Q: A phenylalanine closes the target's chain, offering a binder an aromatic ring beside a run of acidic residues. The target is 6-O-methylguanine-DNA methyltransferase from Debaryomycetaceae, possibly a single domain, and its partner is an 83-residue minibinder.

Target: MKITDESKVFYHSVYALIGKIPYGKVTSYGHIAYLLNRPQNSRLVGSSLKHLKFIAESLNREANPEDIIEPESVPWWRVISSAGKISPRGNSDNESRQARFLREEGVEVSNAYRIDLEKYGWFPDEVDF

Starting binder: SEYARQVRQVIKLLRYLYRRFRRELSGAQADEFEDLFDRARAAARRGTEESRDEIAQLKQQLREAFKRYLGIDIKEYVREHTQ

Predicted starting complex, target first:
């Protein structure tokens, strides 16, 4: 995946926006894309989280030490599908890890990896940075 | 800790944008940005209740500097320049 200057704005914005998801709440890939005025880019939001470590390393090459993006500081587990389901990320270990992180925050996650979006969803119309 | 995490990610976005546009700033304008970023970093390291308010205030001052010196509204820029 090629990281251009325009893509760097997108990735920084995605990670900043994900940081605004409240503890114990979830949102969808599509809603993140909507908030960035790019509703067609939900797959790219998903890709930014799937490749979080790699993308952060690429962004960090140009960053001062105090500006390093630490992948563990981005609450990626709070982003799920619009159907209220934990999305596959290559293997079942990642799905169970996401479910565990959410359950630790008090979010009810079923054995089928489903979450009640009426109870736990966070879907604001807009967000200030 | 949640607030600190949120603020740090936003500050990283702003610093990236500052670096991208640094050549369009006068020396005095760049010095103002650097001072604001340094103060935000120092406040984040202190981690007190007062530092949370100070960081929020500094973030707003950074946003105002982007608007005043570069004509950039951060919210609009992000929405216009993400693919």
């Amino acid at each position: 995946m090629k990281i251009t200057d325009e893509s760097k704005v997108f990735y920084h914005s995605v990670y900043a926006l994900i940081g605004k998801i409240p503890y114990g709440k979830v949102t969808s890939y599509g809603h993140i894309a909507y908030l960035l005025n790019r509703p067609q880019n939900s797959r790219l939001v998903g890709s930014s989280l799937k490749h979080l470590k790699f993308i952060a390393e690429s962004l960090n090459r140009e960053a001062n030490p105090e500006d390093i993006i630490e992948p563990e500081s981005v609450p990626w587990w709070r982003v799920i599908s619009s159907a209220g389901k934990i999305s596959p990320r290559g293997n079942s270990d990642n799905e169970s890890r996401q479910a565990r992180f959410l359950r630790e925050e008090g979010v009810e996650v079923s054995n089928a990896y489903r979450i009640d979006l009426e109870k736990y969803g966070w879907f604001p119309d807009e967000v200030d940075f | 800790s949640e607030y600190a995490r949120q603020v740090r990610q936003v500050i990283k976005l702003l610093r990236y944008l500052y670096r991208r546009f640094r050549r369009e700033l006068s020396g005095a304008q760049a010095d103002e940005f650097e001072d604001l970023f340094d103060r935000a970093r120092a406040a984040a390291r202190r981690g007190t209740e007062e530092s949370r308010d100070e960081i929020a205030q500094l973030k707003q001052q950074l946003r105002e500097a982007f608007k005043r010196y570069l004509g950039i509204d951060i919210k609009e820029y992000v929405r216009e320049h993400t693919q």

What do the answers rest on?

A: Every structure and outcome here is computed, and none is measured.

Q: The first step changes binder lysine 12 to proline. The lysine, in helix 1, lies against target Asp67, Ile68 and Ile69 and hydrogen-bonds to Ile68's backbone. Does this compromise binding?

A: No, it's a predicted improvement and becomes the working design. Pro12 keeps only Ile69, while binder Arg8 gains a salt bridge to target Glu70. Proline may help by resettling the helix.

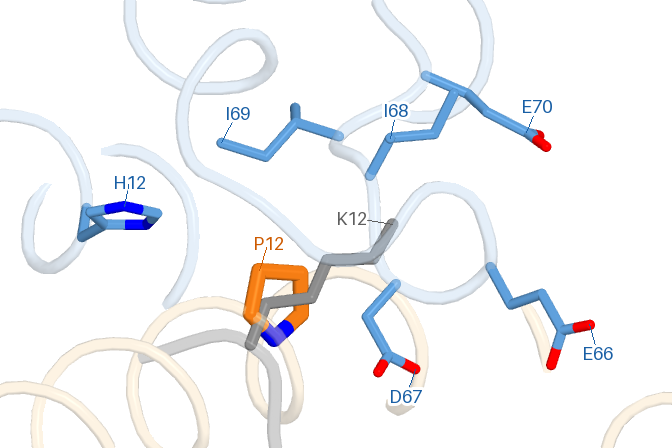
Lysine 12 to proline near target Asp67, Ile68 and Ile69, with the old side chain gray, the new one orange and target residues blue. Each close-up shows one of several predicted models, with close polar atoms joined by dashes; a bond that most other predictions lack is treated as absent in the text.

Q: Binder Lys75 forms salt bridges with target Glu126 and Asp128. What would you expect from lysine 75 to arginine?

A: Expect roughly unchanged binding, so lysine stays. Arginine makes both bridges, suggesting either positive side chain serves.

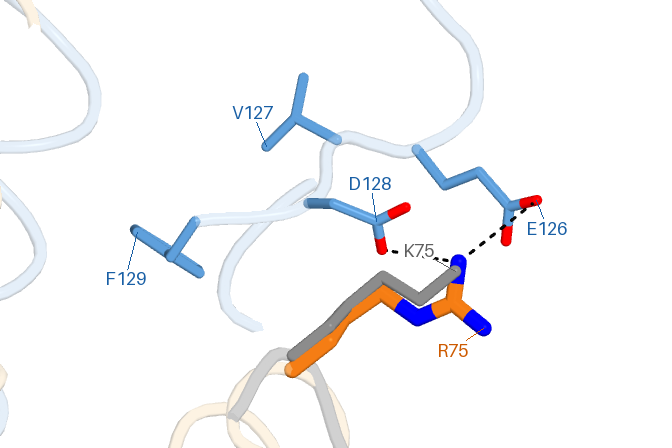
Lysine 75 to arginine beside target Glu126 and Asp128.

Q: Binder Pro12 rests on target Ile69. Judge proline 12 to threonine: does binding drop?

A: No, it holds steady in the prediction, and proline remains. Threonine also touches Ile69, so proline's ring seems dispensable.

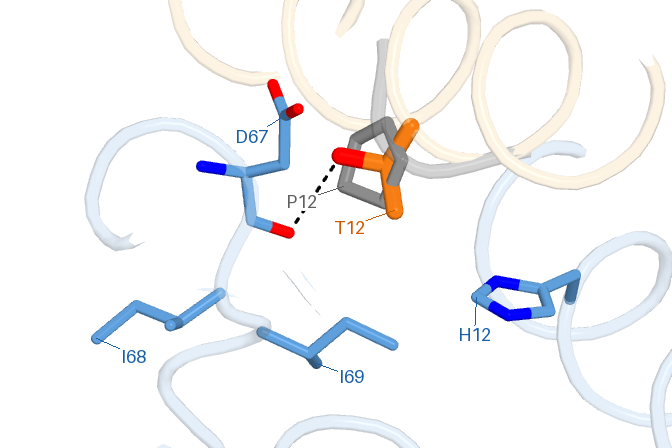
Proline 12 to threonine near target Ile68 and Ile69.

Q: Binder Leu13 nestles against target His12, Ala16 and Phe129. Does leucine 13 to glutamine compromise binding?

A: Yes, predicted binding suffers badly, and leucine stays. The variant has no reliable placement on the target, probably because a polar amide suits this largely nonpolar patch poorly.

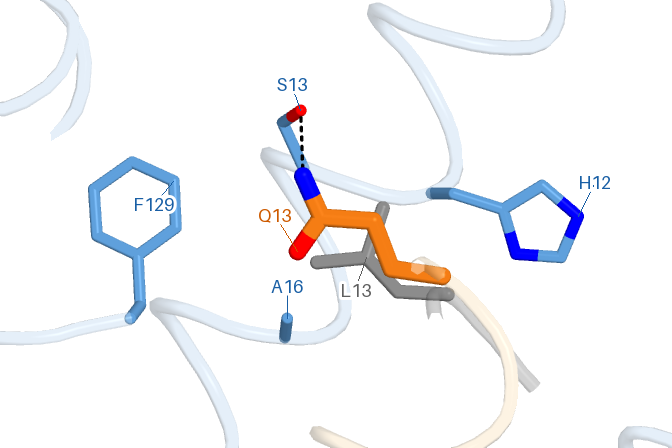
Leucine 13 to glutamine among target His12, Ala16 and Phe129.

Q: Binder Ala44, in helix 2, has no lasting contact with the target. What would you expect from alanine 44 to valine?

A: Expect stronger binding, probably, and valine joins the working design. It makes no steady contact either. Binder Arg15 now leans on target Asp67, but the contacts don't readily explain the gain.

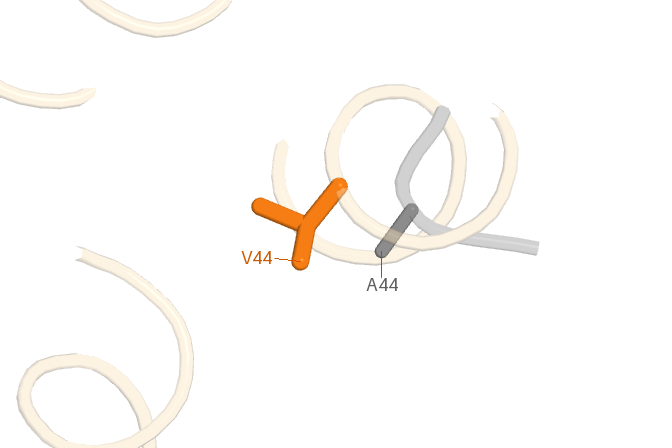
Alanine 44 to valine, with no target residue close enough to draw.

Q: Binder Val78, in helix 4, meets target Ser13 and Phe129. Judge valine 78 to glutamate: does binding drop?

A: Yes, it drops steeply in the prediction, so valine is kept. No trustworthy bound arrangement emerges. Burying a negative charge against Phe129, near the target's acidic tail, is likely costly.

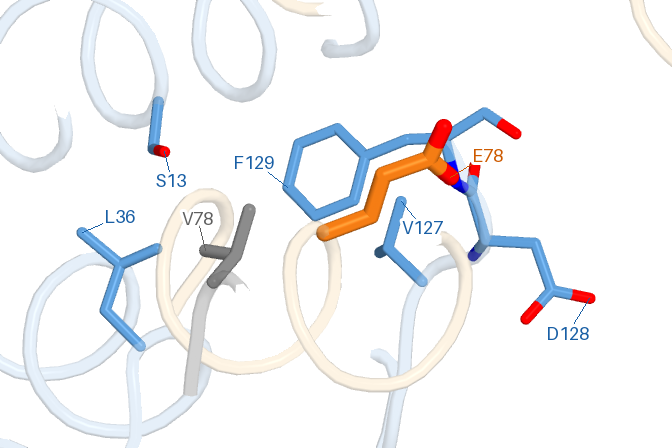
Valine 78 to glutamate, laid onto the earlier design's pose, near target Ser13 and Phe129.

Q: Binder Arg79 hydrogen-bonds to target Asn37 and the backbone of Leu35. Does arginine 79 to tyrosine compromise binding?

A: No, it's predicted to match the working design, which keeps arginine. Tyrosine loses those bonds but touches Asn37 and makes a backbone hydrogen bond to target Arg38, which may compensate.

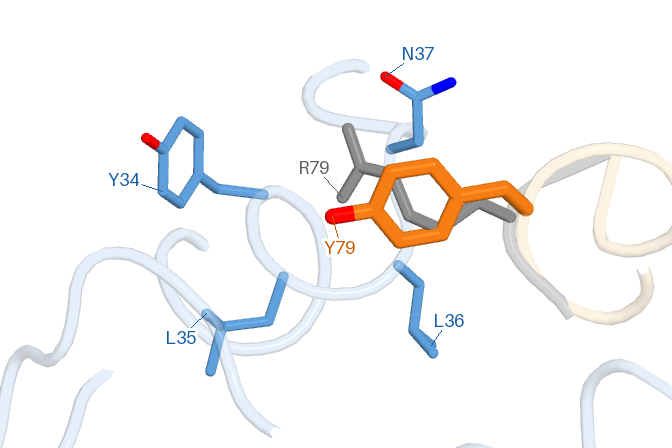
Arginine 79 to tyrosine beside target Leu35 and Asn37.

Q: Binder Glu2 lies against target Tyr23 and forms a salt bridge with target Arg78. What would you expect from glutamate 2 to isoleucine?

A: Expect much weaker binding, so glutamate stays. Isoleucine only grazes Tyr23 and cannot pair with Arg78, suggesting that the charge anchors this end of helix 1.

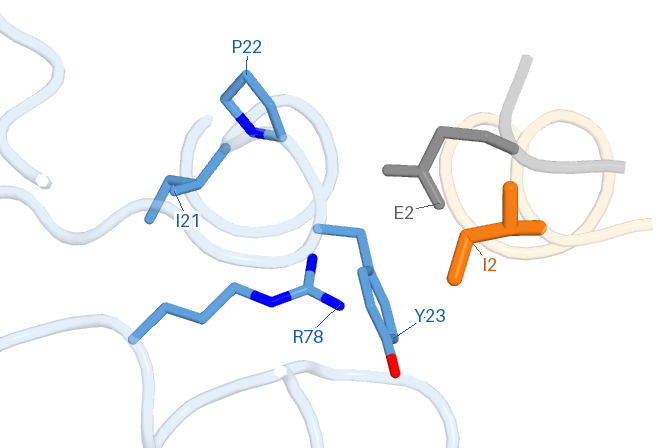
Glutamate 2 to isoleucine near target Tyr23 and Arg78.

Q: The binder's last residue, Gln83, just brushes target Glu6, Ser7 and Arg38. Judge glutamine 83 to arginine: does binding drop?

A: No, modelled binding holds steady, and glutamine remains. Arginine settles against Glu6 and Arg38, but repulsion from Arg38 may cancel the benefit.

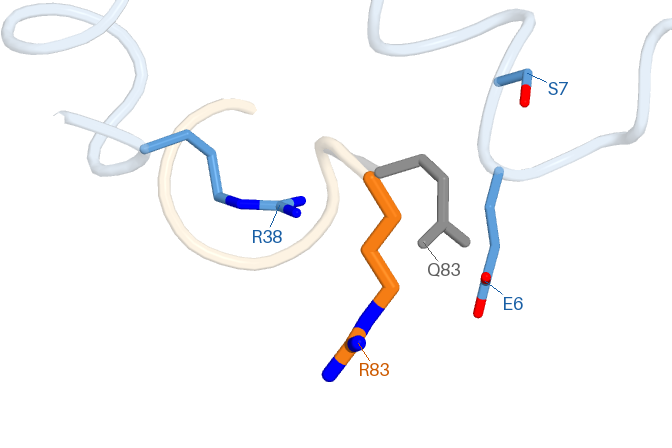
Glutamine 83 to arginine near target Glu6, Ser7 and Arg38.

Q: This step pairs glutamate 2 to leucine with histidine 81 to arginine. Binder Glu2 holds target Tyr23 and Arg78, while binder His81 skims target Glu6 and Val9. Does the pair compromise binding?

A: Yes, predicted binding weakens, and neither is kept. Arg81 gains a salt bridge to target Glu6, but Leu2 loses the one to Arg78. That loss is the likely cause, given the isoleucine result, though this step doesn't separate the substitutions.

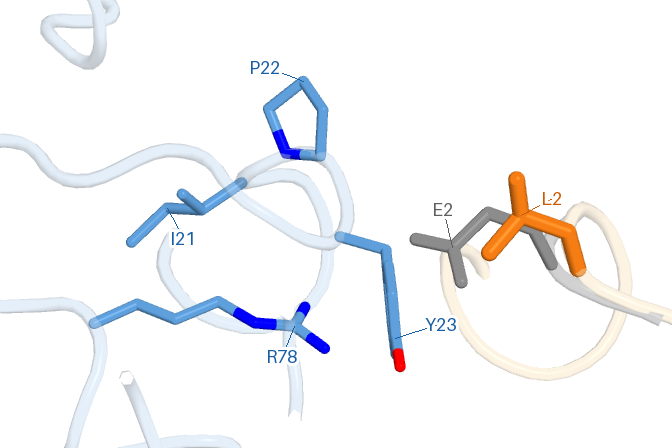
Glutamate 2 to leucine near target Tyr23 and Arg78.

Q: Binder Arg15 lies against target Asp67 in a salt bridge. What would you expect from arginine 15 to serine?

A: Expect stronger binding, probably, and serine enters the working design. It touches and hydrogen-bonds to Asp67, which binder Pro12 now reaches too. A shorter side chain may let this target loop sit closer.

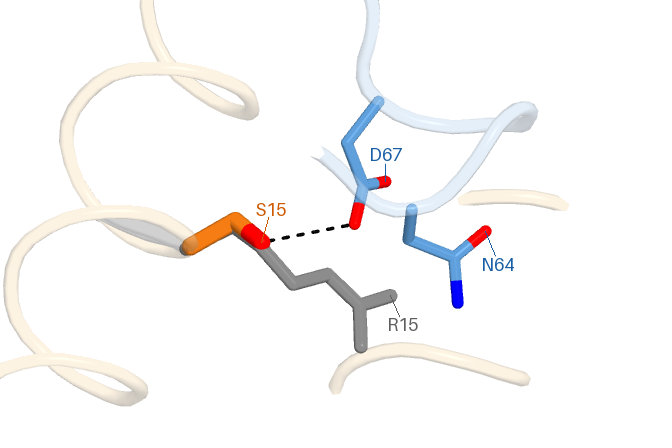
Arginine 15 to serine beside target Asn64 and Asp67.

Q: Binder Pro12 now contacts target Asp67 and Ile69. Judge proline 12 to phenylalanine: does binding drop?

A: No, it's computed to hold steady, so proline stays. Phenylalanine also covers target Ile68, but binder Ser15 loses its packing against Asp67, perhaps an even trade.

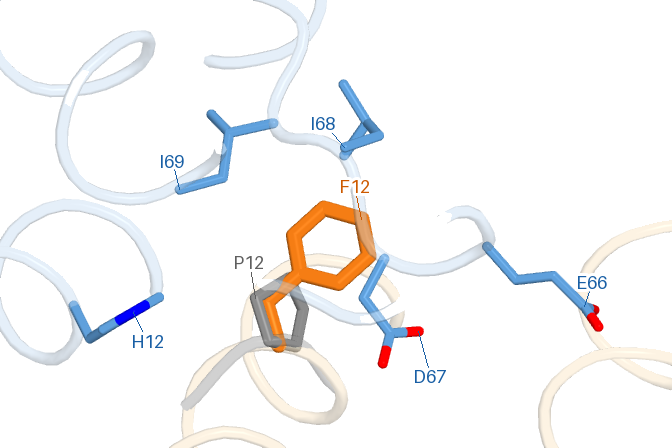
Proline 12 to phenylalanine near target Asp67, Ile68 and Ile69.

Q: Binder Gln9 sits against target Gly19 and Val74. Does glutamine 9 to arginine compromise binding?

A: No, predicted binding is comparable, and glutamine remains. Arginine hydrogen-bonds to the backbones of target Gly19 and Ser73, but its charge approaches target Arg78, possibly offsetting those bonds.

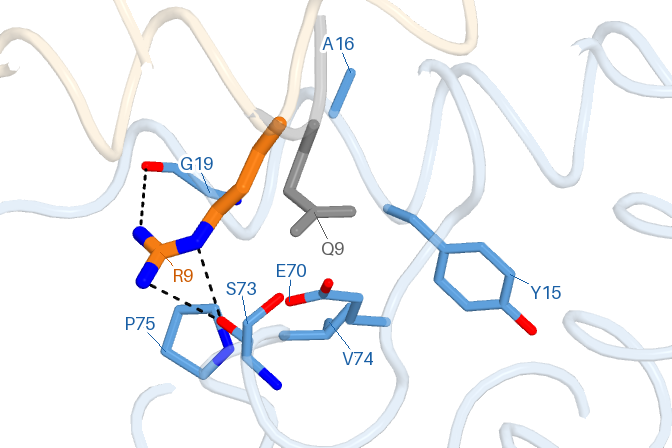
Glutamine 9 to arginine among target Gly19, Ser73, Val74 and Pro75.

Q: Binder Arg41 touches target Glu66 and pairs with Asp67. Binder Thr82 touches target Val9 and Phe10, with hydrogen bonds to Leu36 and Arg38. What would you expect from arginine 41 to glutamine plus threonine 82 to serine?

A: Expect stronger binding, likely, and both join the working design. Gln41 keeps Glu66, while Ser82 keeps Phe10 and the backbone bond to Arg38. Contacts are only lost, so they don't explain the gain, and neither substitution can take sole credit.

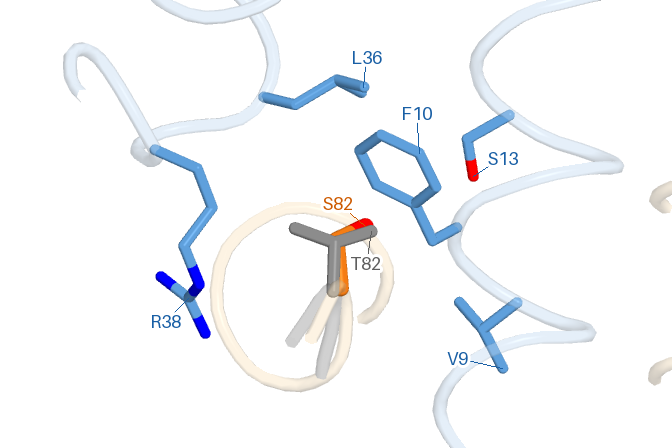
Threonine 82 to serine near target Val9, Phe10 and Arg38.

Q: Binder Leu13 contacts target His12 and Phe129, and binder Arg19 touches target Ala63 and bonds to Glu62's backbone. Judge leucine 13 to phenylalanine with arginine 19 to aspartate: does binding drop?

A: Yes, predicted binding drops sharply, and both are discarded. Phe13 keeps His12 but loses Phe129, and Asp19 has no stable contact. The ring may fit poorly, the aspartate may be repelled by this acidic stretch, or both.

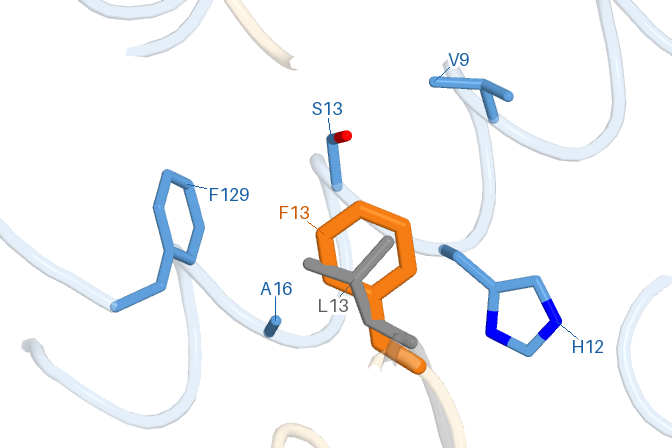
Leucine 13 to phenylalanine near target His12 and Phe129.

Q: Binder Arg8 pairs with target Glu70, and binder Val10 touches target Phe129. Does arginine 8 to tyrosine with valine 10 to isoleucine compromise binding?

A: Yes, severely in the prediction, so neither is kept. Tyr8 hydrogen-bonds to target His12 and meets Tyr15, Ala16, Ile69, Ser73 and Val74, while Ile10 adds Ala16. Yet the Glu70 bridge disappears, and binder Gln6 and Gln9 lose contacts. The added bulk may displace helix 1, though either substitution could be responsible.

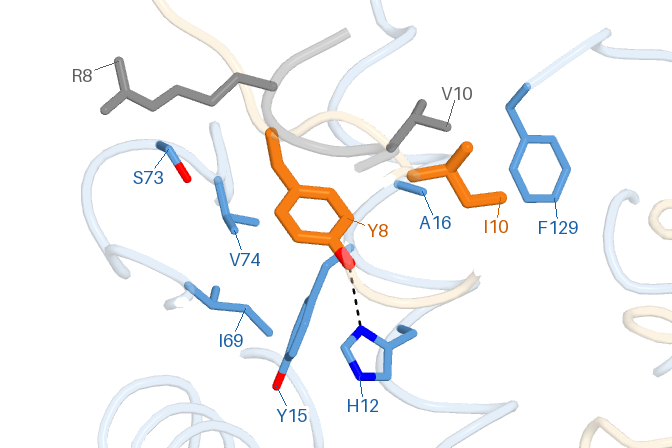
Arginine 8 to tyrosine and valine 10 to isoleucine near target His12, Ala16, Ser73 and Phe129.

Q: Binder Ser15 hydrogen-bonds to target Asp67. What would you expect from serine 15 to arginine?

A: Expect weaker binding, likely, so serine stays. The salt bridge to Asp67 returns, but binder Arg8 loses target Glu70, and binder Pro12 loses target Asp67 and Ile68. This again suggests that a long side chain holds the loop away.

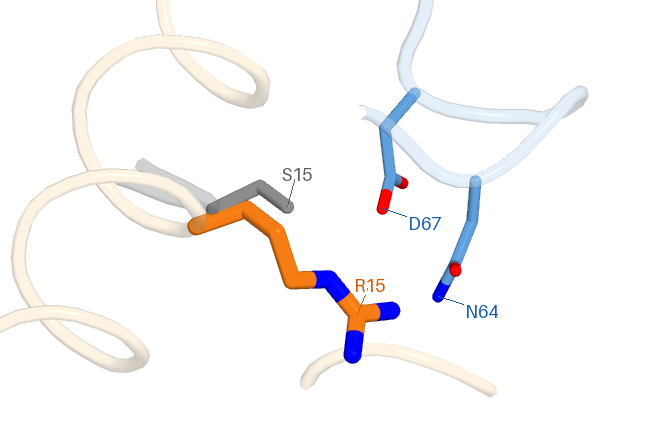
Serine 15 to arginine beside target Asn64 and Asp67.

Q: Which design comes out best overall?

A: The one carrying lysine 12 to proline, arginine 15 to serine, arginine 41 to glutamine, alanine 44 to valine and threonine 82 to serine. It is predicted to bind far better than the start, with a confidently modelled interface.

Final binder: SEYARQVRQVIPLLSYLYRRFRRELSGAQADEFEDLFDRAQAAVRRGTEESRDEIAQLKQQLREAFKRYLGIDIKEYVREHSQ

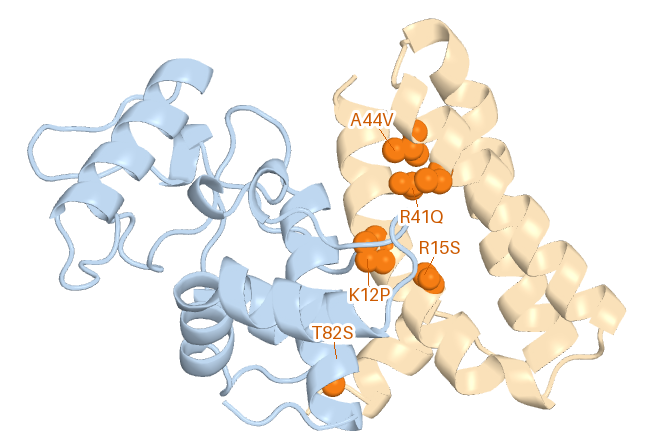
The final complex, with the target pale blue, the binder pale orange and side chains that differ from the start as orange spheres.

Q: What does this target want from a binder?

A: The predictions favor modest nonpolar side chains around target Phe129, especially binder Leu13 and Val78. They favor complementary charges around that patch: binder Glu2 against target Arg78, lysine or arginine at binder position 75 against target Glu126 and Asp128, and possibly binder Arg8 against target Glu70. Facing target Asp67, they prefer a small hydrogen-bonding serine to arginine at binder position 15.

Binder position 12 accepts proline, threonine or phenylalanine, and positions 9, 79 and 83 tolerate the alternatives tried. Binder Val44 and the Gln41 and Ser82 pair are favored for unclear reasons. The predictions argue against polar or charged replacements at binder positions 13 and 78, nonpolar ones at position 2, and added bulk on helix 1 that costs several neighbouring contacts.